Substitutions in a nanobody against a hemerythrin-like protein

The target is a hemerythrin-like metal-binding domain-containing protein from Halobacteroidaceae.

Target sequence: MTVNWNQGLELGIKKIDQQHRAFFEERDKFVTACTQLLKKERDSEINREKIAEVFYFLTDYFKTHFSDEEQLLQEKEYSYYEEHKQRHQKFIKEVQQIKYEFLQTDEINIELVHQLKDKITNWFVNHIAKEDKKIANHL

Starting nanobody, numbered sequentially along the chain: QVQLAESGGGLVQPGGSLRLSCSASGGIDSLEIVGWYRQAPGKQRELVASINLWYDDITNYADSVKGRFTISRDNVEKRVYLEMNNLKPEDTAVYYCNALRYVRLYWGQGTQVTVSS

Computed backbone of the complex, before any changes:
């Protein structure tokens, strides 16, 4: 079952809540784009390149969101800033490694796309519920 | 187009050290990830180490080389290095540099590393 945006994820920080809501839109764009590409394209190399492009834009979203959040934490002198930044770095490393391995995979299919979607969604929801809410309580 | 060139391979005794180097046409500044792979005869090619040039030079290592190998970048020479220490006969393989740029992977031609008495 796919988790969607809901009020239980709100932190009460307008810029951050807007970015968190936008994650679910970007996730859905990723899944839709990959699904459409897999339906239309029969050449595996063309599909690989176009899906890699979708990965690139999703990764760019994460880099931007985390940079904005980290900047806010620095400005507010959040006492667990380094720990939070390290979790962002670990996530980005994992996503980049998935992209790197994906580009070397012989066969790309819908089930793999959904597995990646679920992994990314679960990480992001847990990140909001555990780490970002802790930030809101301490600011 | 990106052309990758490896160097630094050779013959070394067990316990010895080698430093592999990877260069890219046009430099490394536009590369996202650079990795070192190896392939021994009769085996599948495997990841040895990778470095994420876009995100704080975050590195990843195969379990079999952790603590012995170090991947790094040199911003002056525009190269990525694999320093290999305490080499073992099972490290014998052709070592390949590869790089991710935007949506494509590029591979070098490989350099032979042989660990033998």
């Amino acid at each position: 079952m796919t988790v969607n945006w809901n009020q239980g994820l709100e932190l009460g920080i307008k810029k951050i809540d807007q970015q968190h809501r936008a994650f679910f839109e970007e996730r859905d764009k990723f899944v839709t784009a990959c699904t459409q590409l897999l339906k239309k394209e029969r050449d595996s190399e063309i599909n690989r390149e176009k899906i890699a492009e979708v990965f690139y834009f999703l990764t760019d979203y994460f880099k931007t969101h985390f940079s904005d959040e980290e900047q806010l934490l620095q400005e507010k002198e959040y006492s667990y800033y380094e720990e939070h930044k390290q979790r962002h770095q670990k996530f980005i490393k994992e996503v980049q490694q998935i992209k790197y391995e994906f580009l070397q995979t012989d066969e790309i299919n819908i089930e793999l796309v959904h597995q990646l979607k679920d992994k990314i969604t679960n990480w992001f929801v847990n990140h909001i519920a555990k780490e970002d809410k802790k930030i809101a309580n301490h600011l | 187009q990106v052309q990758l060139a490896e160097s630094g391979g050779g013959l070394v005794q067990p316990g010895g050290s080698l430093r592999l180097s990877c260069s890219a046409s046009g430099g490394i500044d536009s590369l996202e990830i650079v990795g070192w792979y190896r392939q021994a005869p009769g085996k599948q090619r495997e990841l040895v180490a990778s470095i994420n040039l876009w995100y704080d030079d975050i590195t990843n290592y195969a379990d079999s080389v952790k603590g012995r190998f170090t991947i790094s970048r040199d911003n002056v020479e525009k190269r990525v290095y694999l320093e290999m220490n305490n080499l073992k006969p099972e490290d014998t393989a052709v070592y390949y540099c590869n790089a991710l740029r935007y949506v494509r992977l590029y591979w070098g031609q490989g350099t032979q590393v042989t660990v033998s008495s």

All structures and binding outcomes here are computed predictions, with no affinity measurements behind them.

Trial 1. What does V103H, in the binder's CDR3, do to the starting design?

Result: Predicted binding is reduced. Val103 rests against the target's Ala52 and Glu53, whereas the histidine variant cannot be placed reliably. A compact nonpolar side chain may suit this spot better than a larger polar ring. The starting design remains the running best.

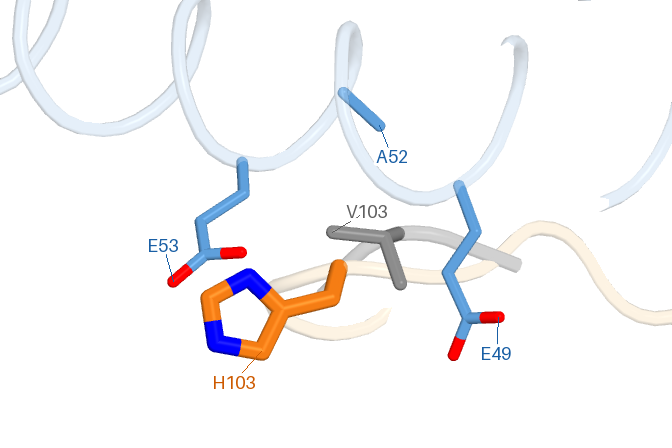
V103H beside the target's Glu49, Ala52 and Glu53, with the old side chain gray, the new one orange and target residues blue. In every panel, a dashed line is a polar contact in that particular model; only those that persist from model to model count as bonds in the text.

Trial 2. How does the binder fare with G35Y in CDR1 and Y102W in CDR3?

Result: The pair reduces predicted binding and is dropped. Gly35 only grazes the target's Tyr100, while the binder's Tyr102 lies against the target's Tyr56 and hydrogen-bonds to Glu53. Both substitutions add bulk, and tryptophan lacks the hydroxyl, but no dependable complex emerges to show which matters.

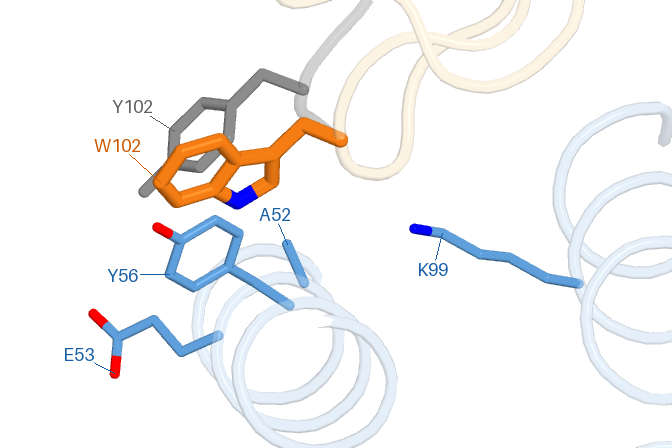
Y102W with the target's Ala52, Glu53, Tyr56 and Lys99.

Trial 3. What follows from N98F and Y102R, both in CDR3?

Result: Predicted binding is greatly reduced, so neither is kept. Phenylalanine cannot make the side-chain hydrogen bond that Asn98 offers the target's Tyr100. Arginine could in principle pair with the target's Glu53, but it gives up the aromatic ring that meets Tyr56. The variant's position on the target is uncertain.

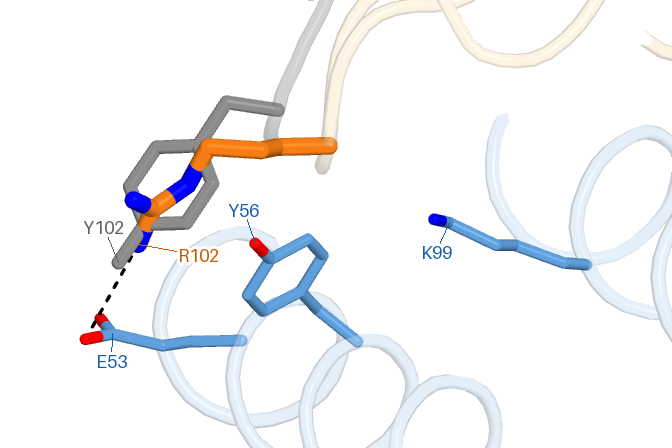
Y102R with the target's Glu53, Tyr56 and Lys99.

Trial 4. What if Y102W is paired with G35T?

Result: Predicted binding is sharply reduced, and the running best stands. The same two sites are disturbed as in trial 2, again without a trustworthy complex. Threonine fares worse than the larger tyrosine at binder position 35, so size alone is an unlikely explanation; its branching close to the backbone may matter.

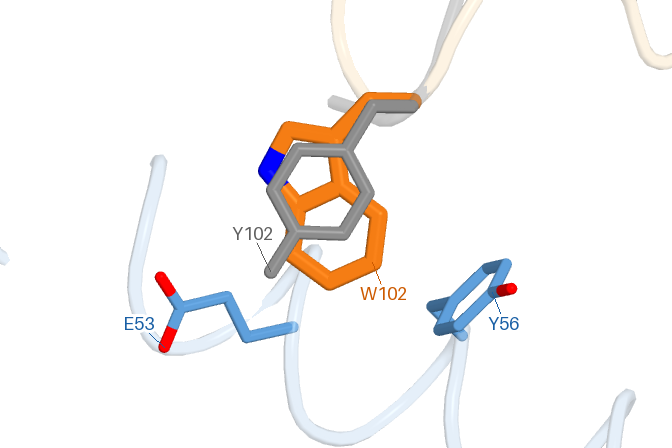
Y102W with the target's Glu53 and Tyr56.

Trial 5. What is the effect of E32I in CDR1 with N98M in CDR3?

Result: Predicted binding is much reduced, and both are discarded. Glu32 forms a salt bridge with the target's Lys99, and Asn98 a hydrogen bond with its Tyr100. Hydrophobic replacements plausibly forfeit both, although the variant's contacts are unresolved.

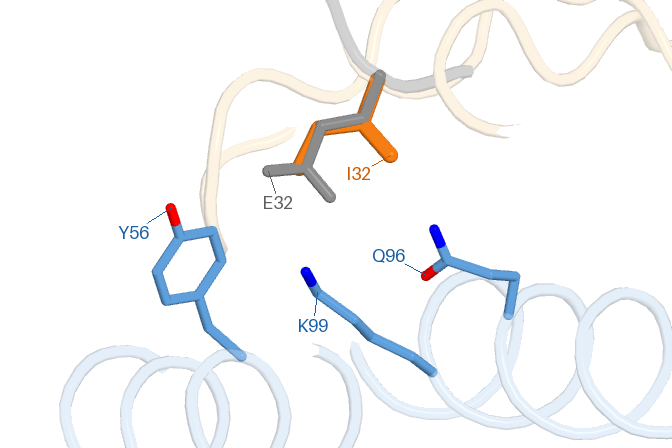
E32I, overlaid on the earlier design's pose, with the target's Tyr56, Gln96 and Lys99.

Trial 6. How do two new tyrosines, D56Y in CDR2 and L100Y in CDR3, perform?

Result: They reduce predicted binding and are set aside. The binder's Asp56 hydrogen-bonds to the target's Gln89, and its Leu100 sits against the target's Lys99 and Leu103. A large ring might crowd either site, but the modelled complex is too uncertain to tell.

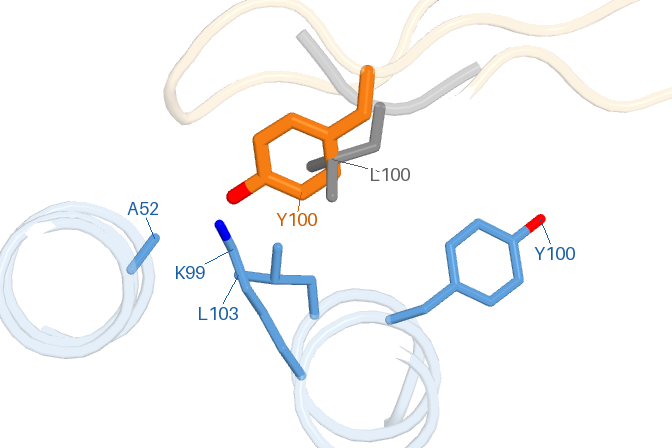
L100Y with the target's Ala52, Lys99, Tyr100 and Leu103.

Trial 7. What does L105R, in CDR3, do alone?

Result: Predicted binding is reduced, and leucine stays. Leu105 nestles against the target's Tyr100, Leu103 and Gln104, a largely nonpolar patch with no acid to balance an arginine. That mismatch may be why the variant finds no convincing placement.

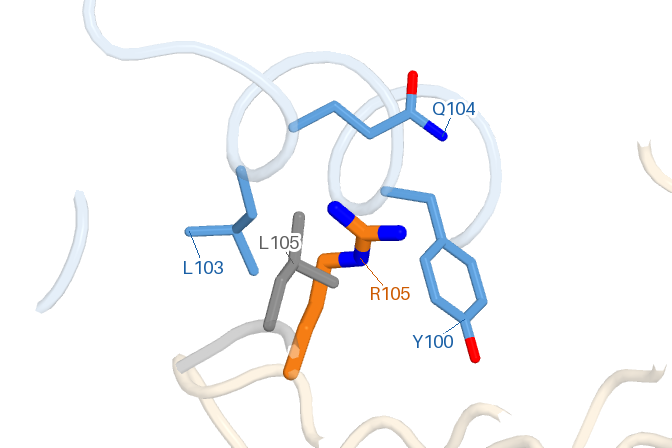
L105R with the target's Tyr100, Leu103 and Gln104.

Trial 8. What about Y55F in CDR2 together with L105F in CDR3?

Result: Predicted binding is reduced here too, leaving the running best as it is. Tyr55, which touches the target's Ile92, loses only its hydroxyl, while Leu105 becomes a broader, stiffer ring next to the target's Tyr100 and Leu103. Either could be responsible, and there is no reliable structure to consult.

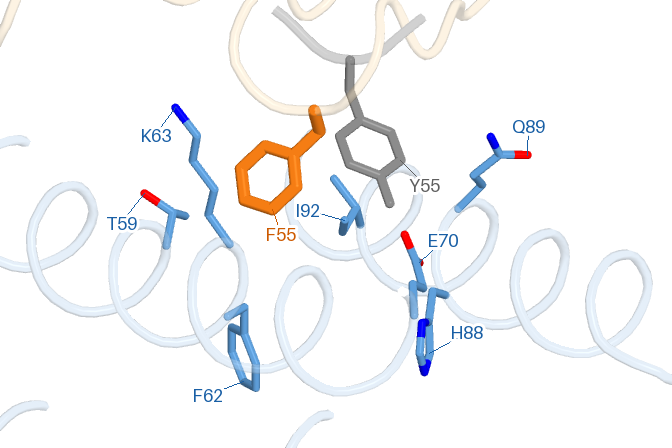
Y55F with the target's Thr59, Phe62, Lys63, Glu70, His88, Gln89 and Ile92.

Trial 9. How does G35K in CDR1 combine with N98S in CDR3?

Result: The combination reduces predicted binding and is not retained. Both original residues face the target's Tyr100. Lysine adds length and charge where glycine has no side chain, and serine may be too short to reproduce the hydrogen bond of Asn98. These remain guesses, since the variant does not dock clearly.

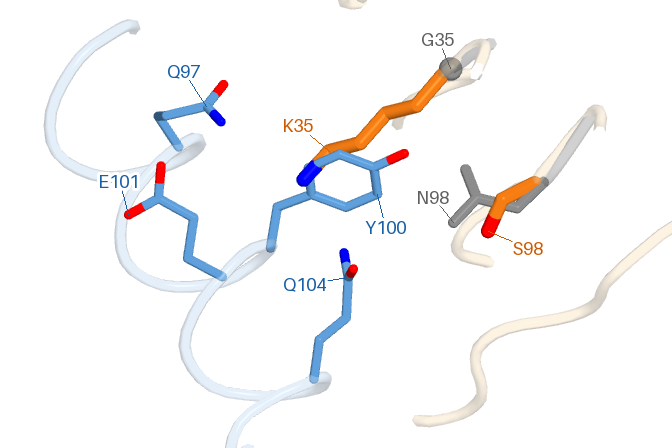
G35K and N98S, overlaid on the earlier design's pose, with the target's Gln97, Tyr100, Glu101 and Gln104.

Trial 10. What comes of E32P in CDR1 and Y102I in CDR3?

Result: Predicted binding is strongly reduced, so the starting design is still the running best. Proline removes the charge that pairs with the target's Lys99 and constrains the loop. Isoleucine has neither the ring nor the hydroxyl that Tyr102 presents to the target's Tyr56 and Glu53. No well-defined complex remains.

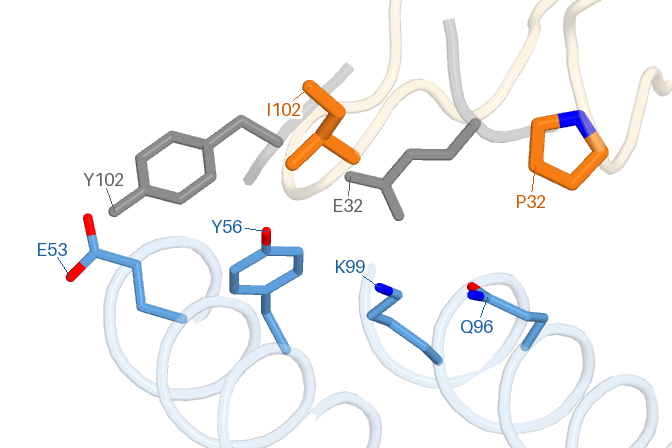
Y102I and E32P with the target's Glu53, Tyr56, Gln96 and Lys99.

Trial 11. What happens with N52Y and W54F, both in CDR2?

Result: Predicted binding is improved, and this becomes the running best. Asn52 hardly reaches the target's Gln96, whereas Tyr52 lies against both Gln96 and Ile92. Phe54 keeps the tryptophan's contact with the target's Lys63 but lets go of Tyr56.

Nearby, the binder's Tyr55 now meets the target's Glu70, and its Asp56 gains a salt bridge to Lys85, at the price of approaching the like-charged Glu70. The loop appears to fit the helices more fully, though neither substitution can be credited alone.

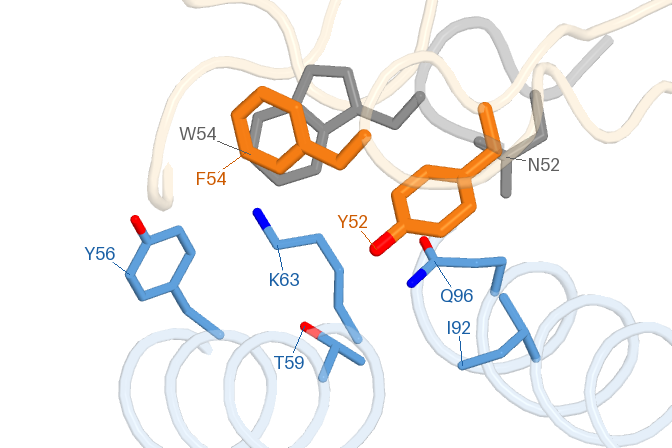
W54F and N52Y with the target's Tyr56, Thr59, Lys63, Ile92 and Gln96.

Trial 12. How does this design respond to Y55K in CDR2 and Y102N in CDR3?

Result: Predicted binding is greatly reduced, and both tyrosines stay. In the running best, Tyr55 hydrogen-bonds to the target's Glu70 and contacts Lys63, Phe66, Gln89 and Ile92. Lys55 holds on to none of them, and the neighbouring Asp56 loses its links to the target's Lys85 and Gln89.

Asn102 still touches the target's Tyr56 and adds a backbone hydrogen bond with Lys99. The visible damage thus centres on CDR2, although the trial does not separate the two substitutions.

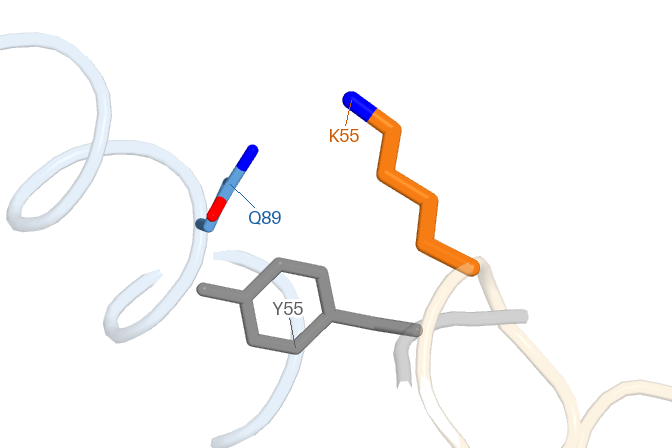
Y55K with the target's Gln89, the earlier binder overlaid on the new pose.

Trial 13. What does L100I, in CDR3, do by itself?

Result: It improves predicted binding and joins the running best. Both side chains touch the target's Leu103, but isoleucine trades contact with Lys99 for the target's Tyr100. Branching nearer the backbone probably fits this nonpolar patch better. Elsewhere, the binder's Asn60 gains a hydrogen bond to the target's Lys93, while its Ile58 slips off Ile92.

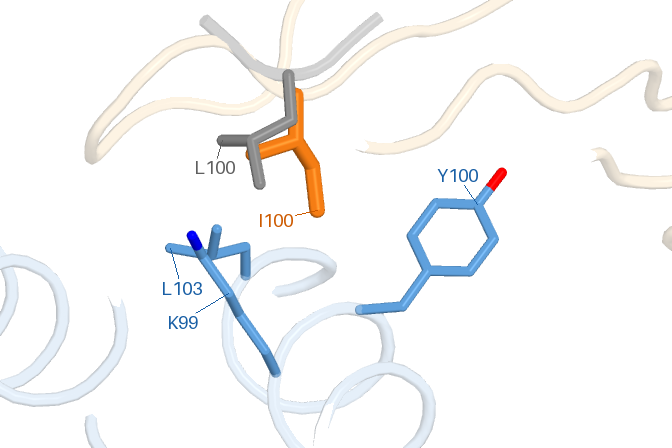
L100I with the target's Lys99, Tyr100 and Leu103.

Trial 14. What is the outcome of I33A in CDR1 with R101L in CDR3?

Result: Predicted binding is improved, and both are carried forward. Ile33 leans on the target's Gln96 and Tyr100, but Ala33 merely brushes Gln96. Binder position 101 has no lasting target contact before or after.

The binder's Glu32 leaves the target's Tyr56, settles against Thr59 and hydrogen-bonds to Thr59 and Gln96, perhaps because its smaller neighbour makes room. The binder also loses the hydrogen bond from Tyr37 to the target's Gln104 and the contact of Tyr52 with Lys93. Each substitution's share of the gain is unknown.

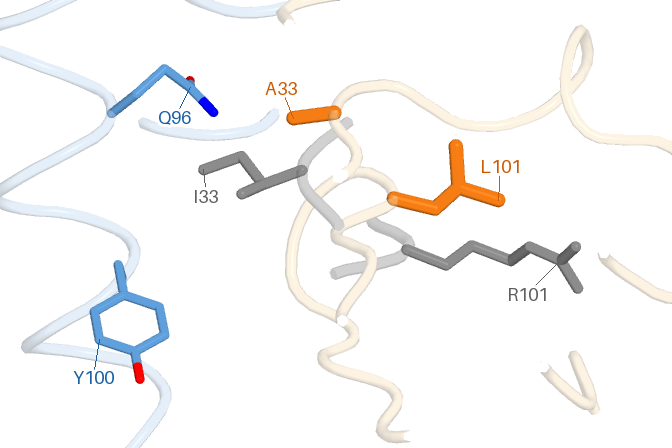
I33A and R101L with the target's Gln96 and Tyr100.

Trial 15. What do Y52A and Y55R, both in CDR2, do to the running best?

Result: They reduce predicted binding and are rejected. Ala52 loses the target's Ile92 and scarcely reaches Gln96. Arg55 hydrogen-bonds to the target's Ser67, but gives up the tyrosine's packing against Phe66, Glu70, His88 and Ile92 and its hydrogen bond to Glu70.

The binder shifts, gaining contacts with the target's Tyr100 and Gln104 while losing others with Thr59 and Gln89. The new contacts apparently do not make up for two missing rings.

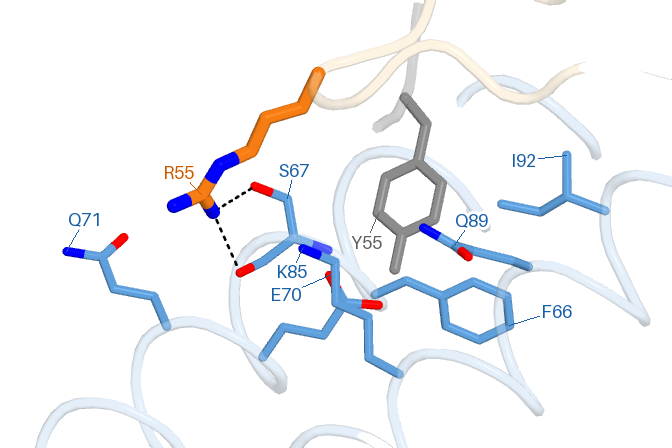
Y55R with the target's Phe66, Ser67, Glu70, Gln71, Lys85, Gln89 and Ile92.

Trial 16. How does Y52M, in CDR2, compare with the running best?

Result: Predicted binding is reduced, so tyrosine is kept. Methionine touches the same target residues, Ile92 and Gln96, so those contacts do not explain the difference. A rigid ring may support the surrounding interface better: the binder's Glu32 loses its hydrogen bond to Thr59, Ile58 loses Ile92 and Tyr37 loses Tyr100, although CDR1 gains contacts with the target's Lys99 and Tyr100.

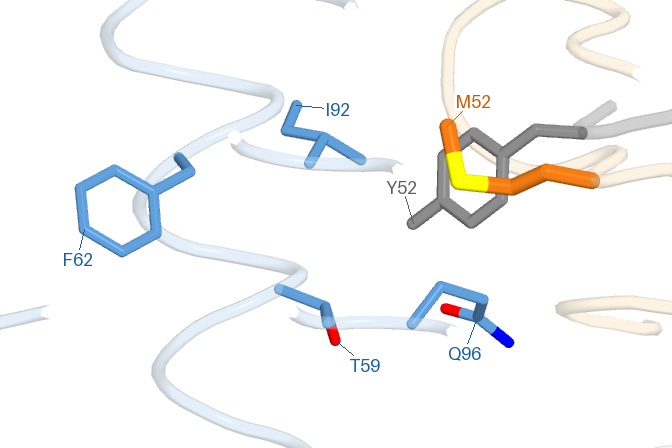
Y52M with the target's Thr59, Phe62, Ile92 and Gln96.

Trial 17. What does Y55D, in CDR2, do on its own?

Result: Predicted binding is sharply reduced, and the running best holds. Aspartate removes the ring that sits among the target's Phe66, His88 and Ile92, and would put a negative charge near Glu70. The variant has no credible binding position, consistent with Tyr55 serving as an anchor.

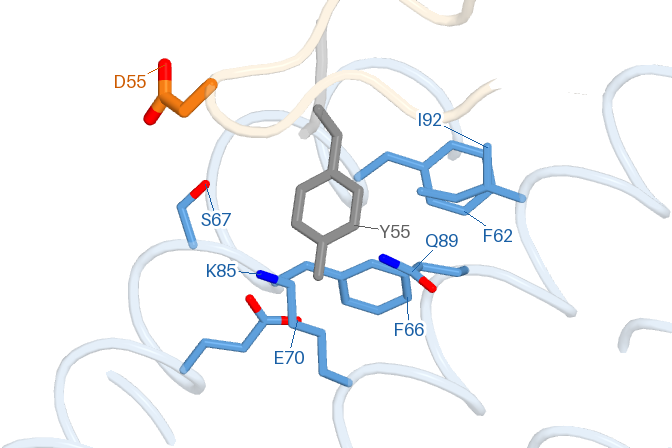
Y55D, overlaid on the earlier design's pose, with the target's Phe62, Phe66, Ser67, Glu70, Lys85, Gln89 and Ile92.

The overall best is the design from trial 14, carrying I33A, N52Y, W54F, L100I and R101L. Its predicted binding is greatly improved over the start, and its interface is modelled with confidence.

Final sequence: QVQLAESGGGLVQPGGSLRLSCSASGGIDSLEAVGWYRQAPGKQRELVASIYLFYDDITNYADSVKGRFTISRDNVEKRVYLEMNNLKPEDTAVYYCNAILYVRLYWGQGTQVTVSS

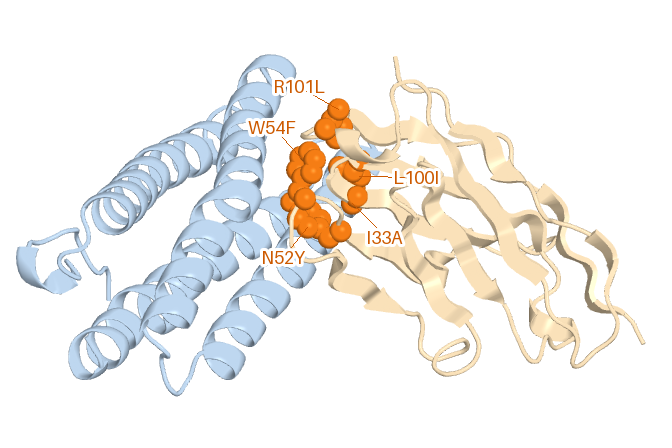
The whole final complex, with the target pale blue, the binder pale orange and side chains that differ from the start as orange spheres.

The predictions favor aromatic side chains in CDR2 against this target's helices. The binder's Tyr55 fills the site formed by the target's Phe66, His88 and Ile92 and bonds to Glu70. Its Tyr52 covers Ile92 and Gln96, and its Phe54 lies on Thr59 and Lys63.

Around the target's Tyr100 and Leu103, they favor aliphatic side chains, Ile100 and Leu105, with the binder's framework Tyr37 and Trp107 also meeting Tyr100. Near the target's Ala52 and Tyr56, they favor a compact Val103, beside a Tyr102 that packs on Tyr56 and bonds to Asp60. Two binder acids meet the target's lysines: Glu32 pairs with Lys99 and Asp56 with Lys85.

The clearest things to avoid are aspartate at binder position 55, methionine at 52, histidine at 103 and arginine at 105. Replacing Glu32, Gly35, Asn98, Tyr102 or Asp56 is also disfavored, though that evidence comes only from paired substitutions.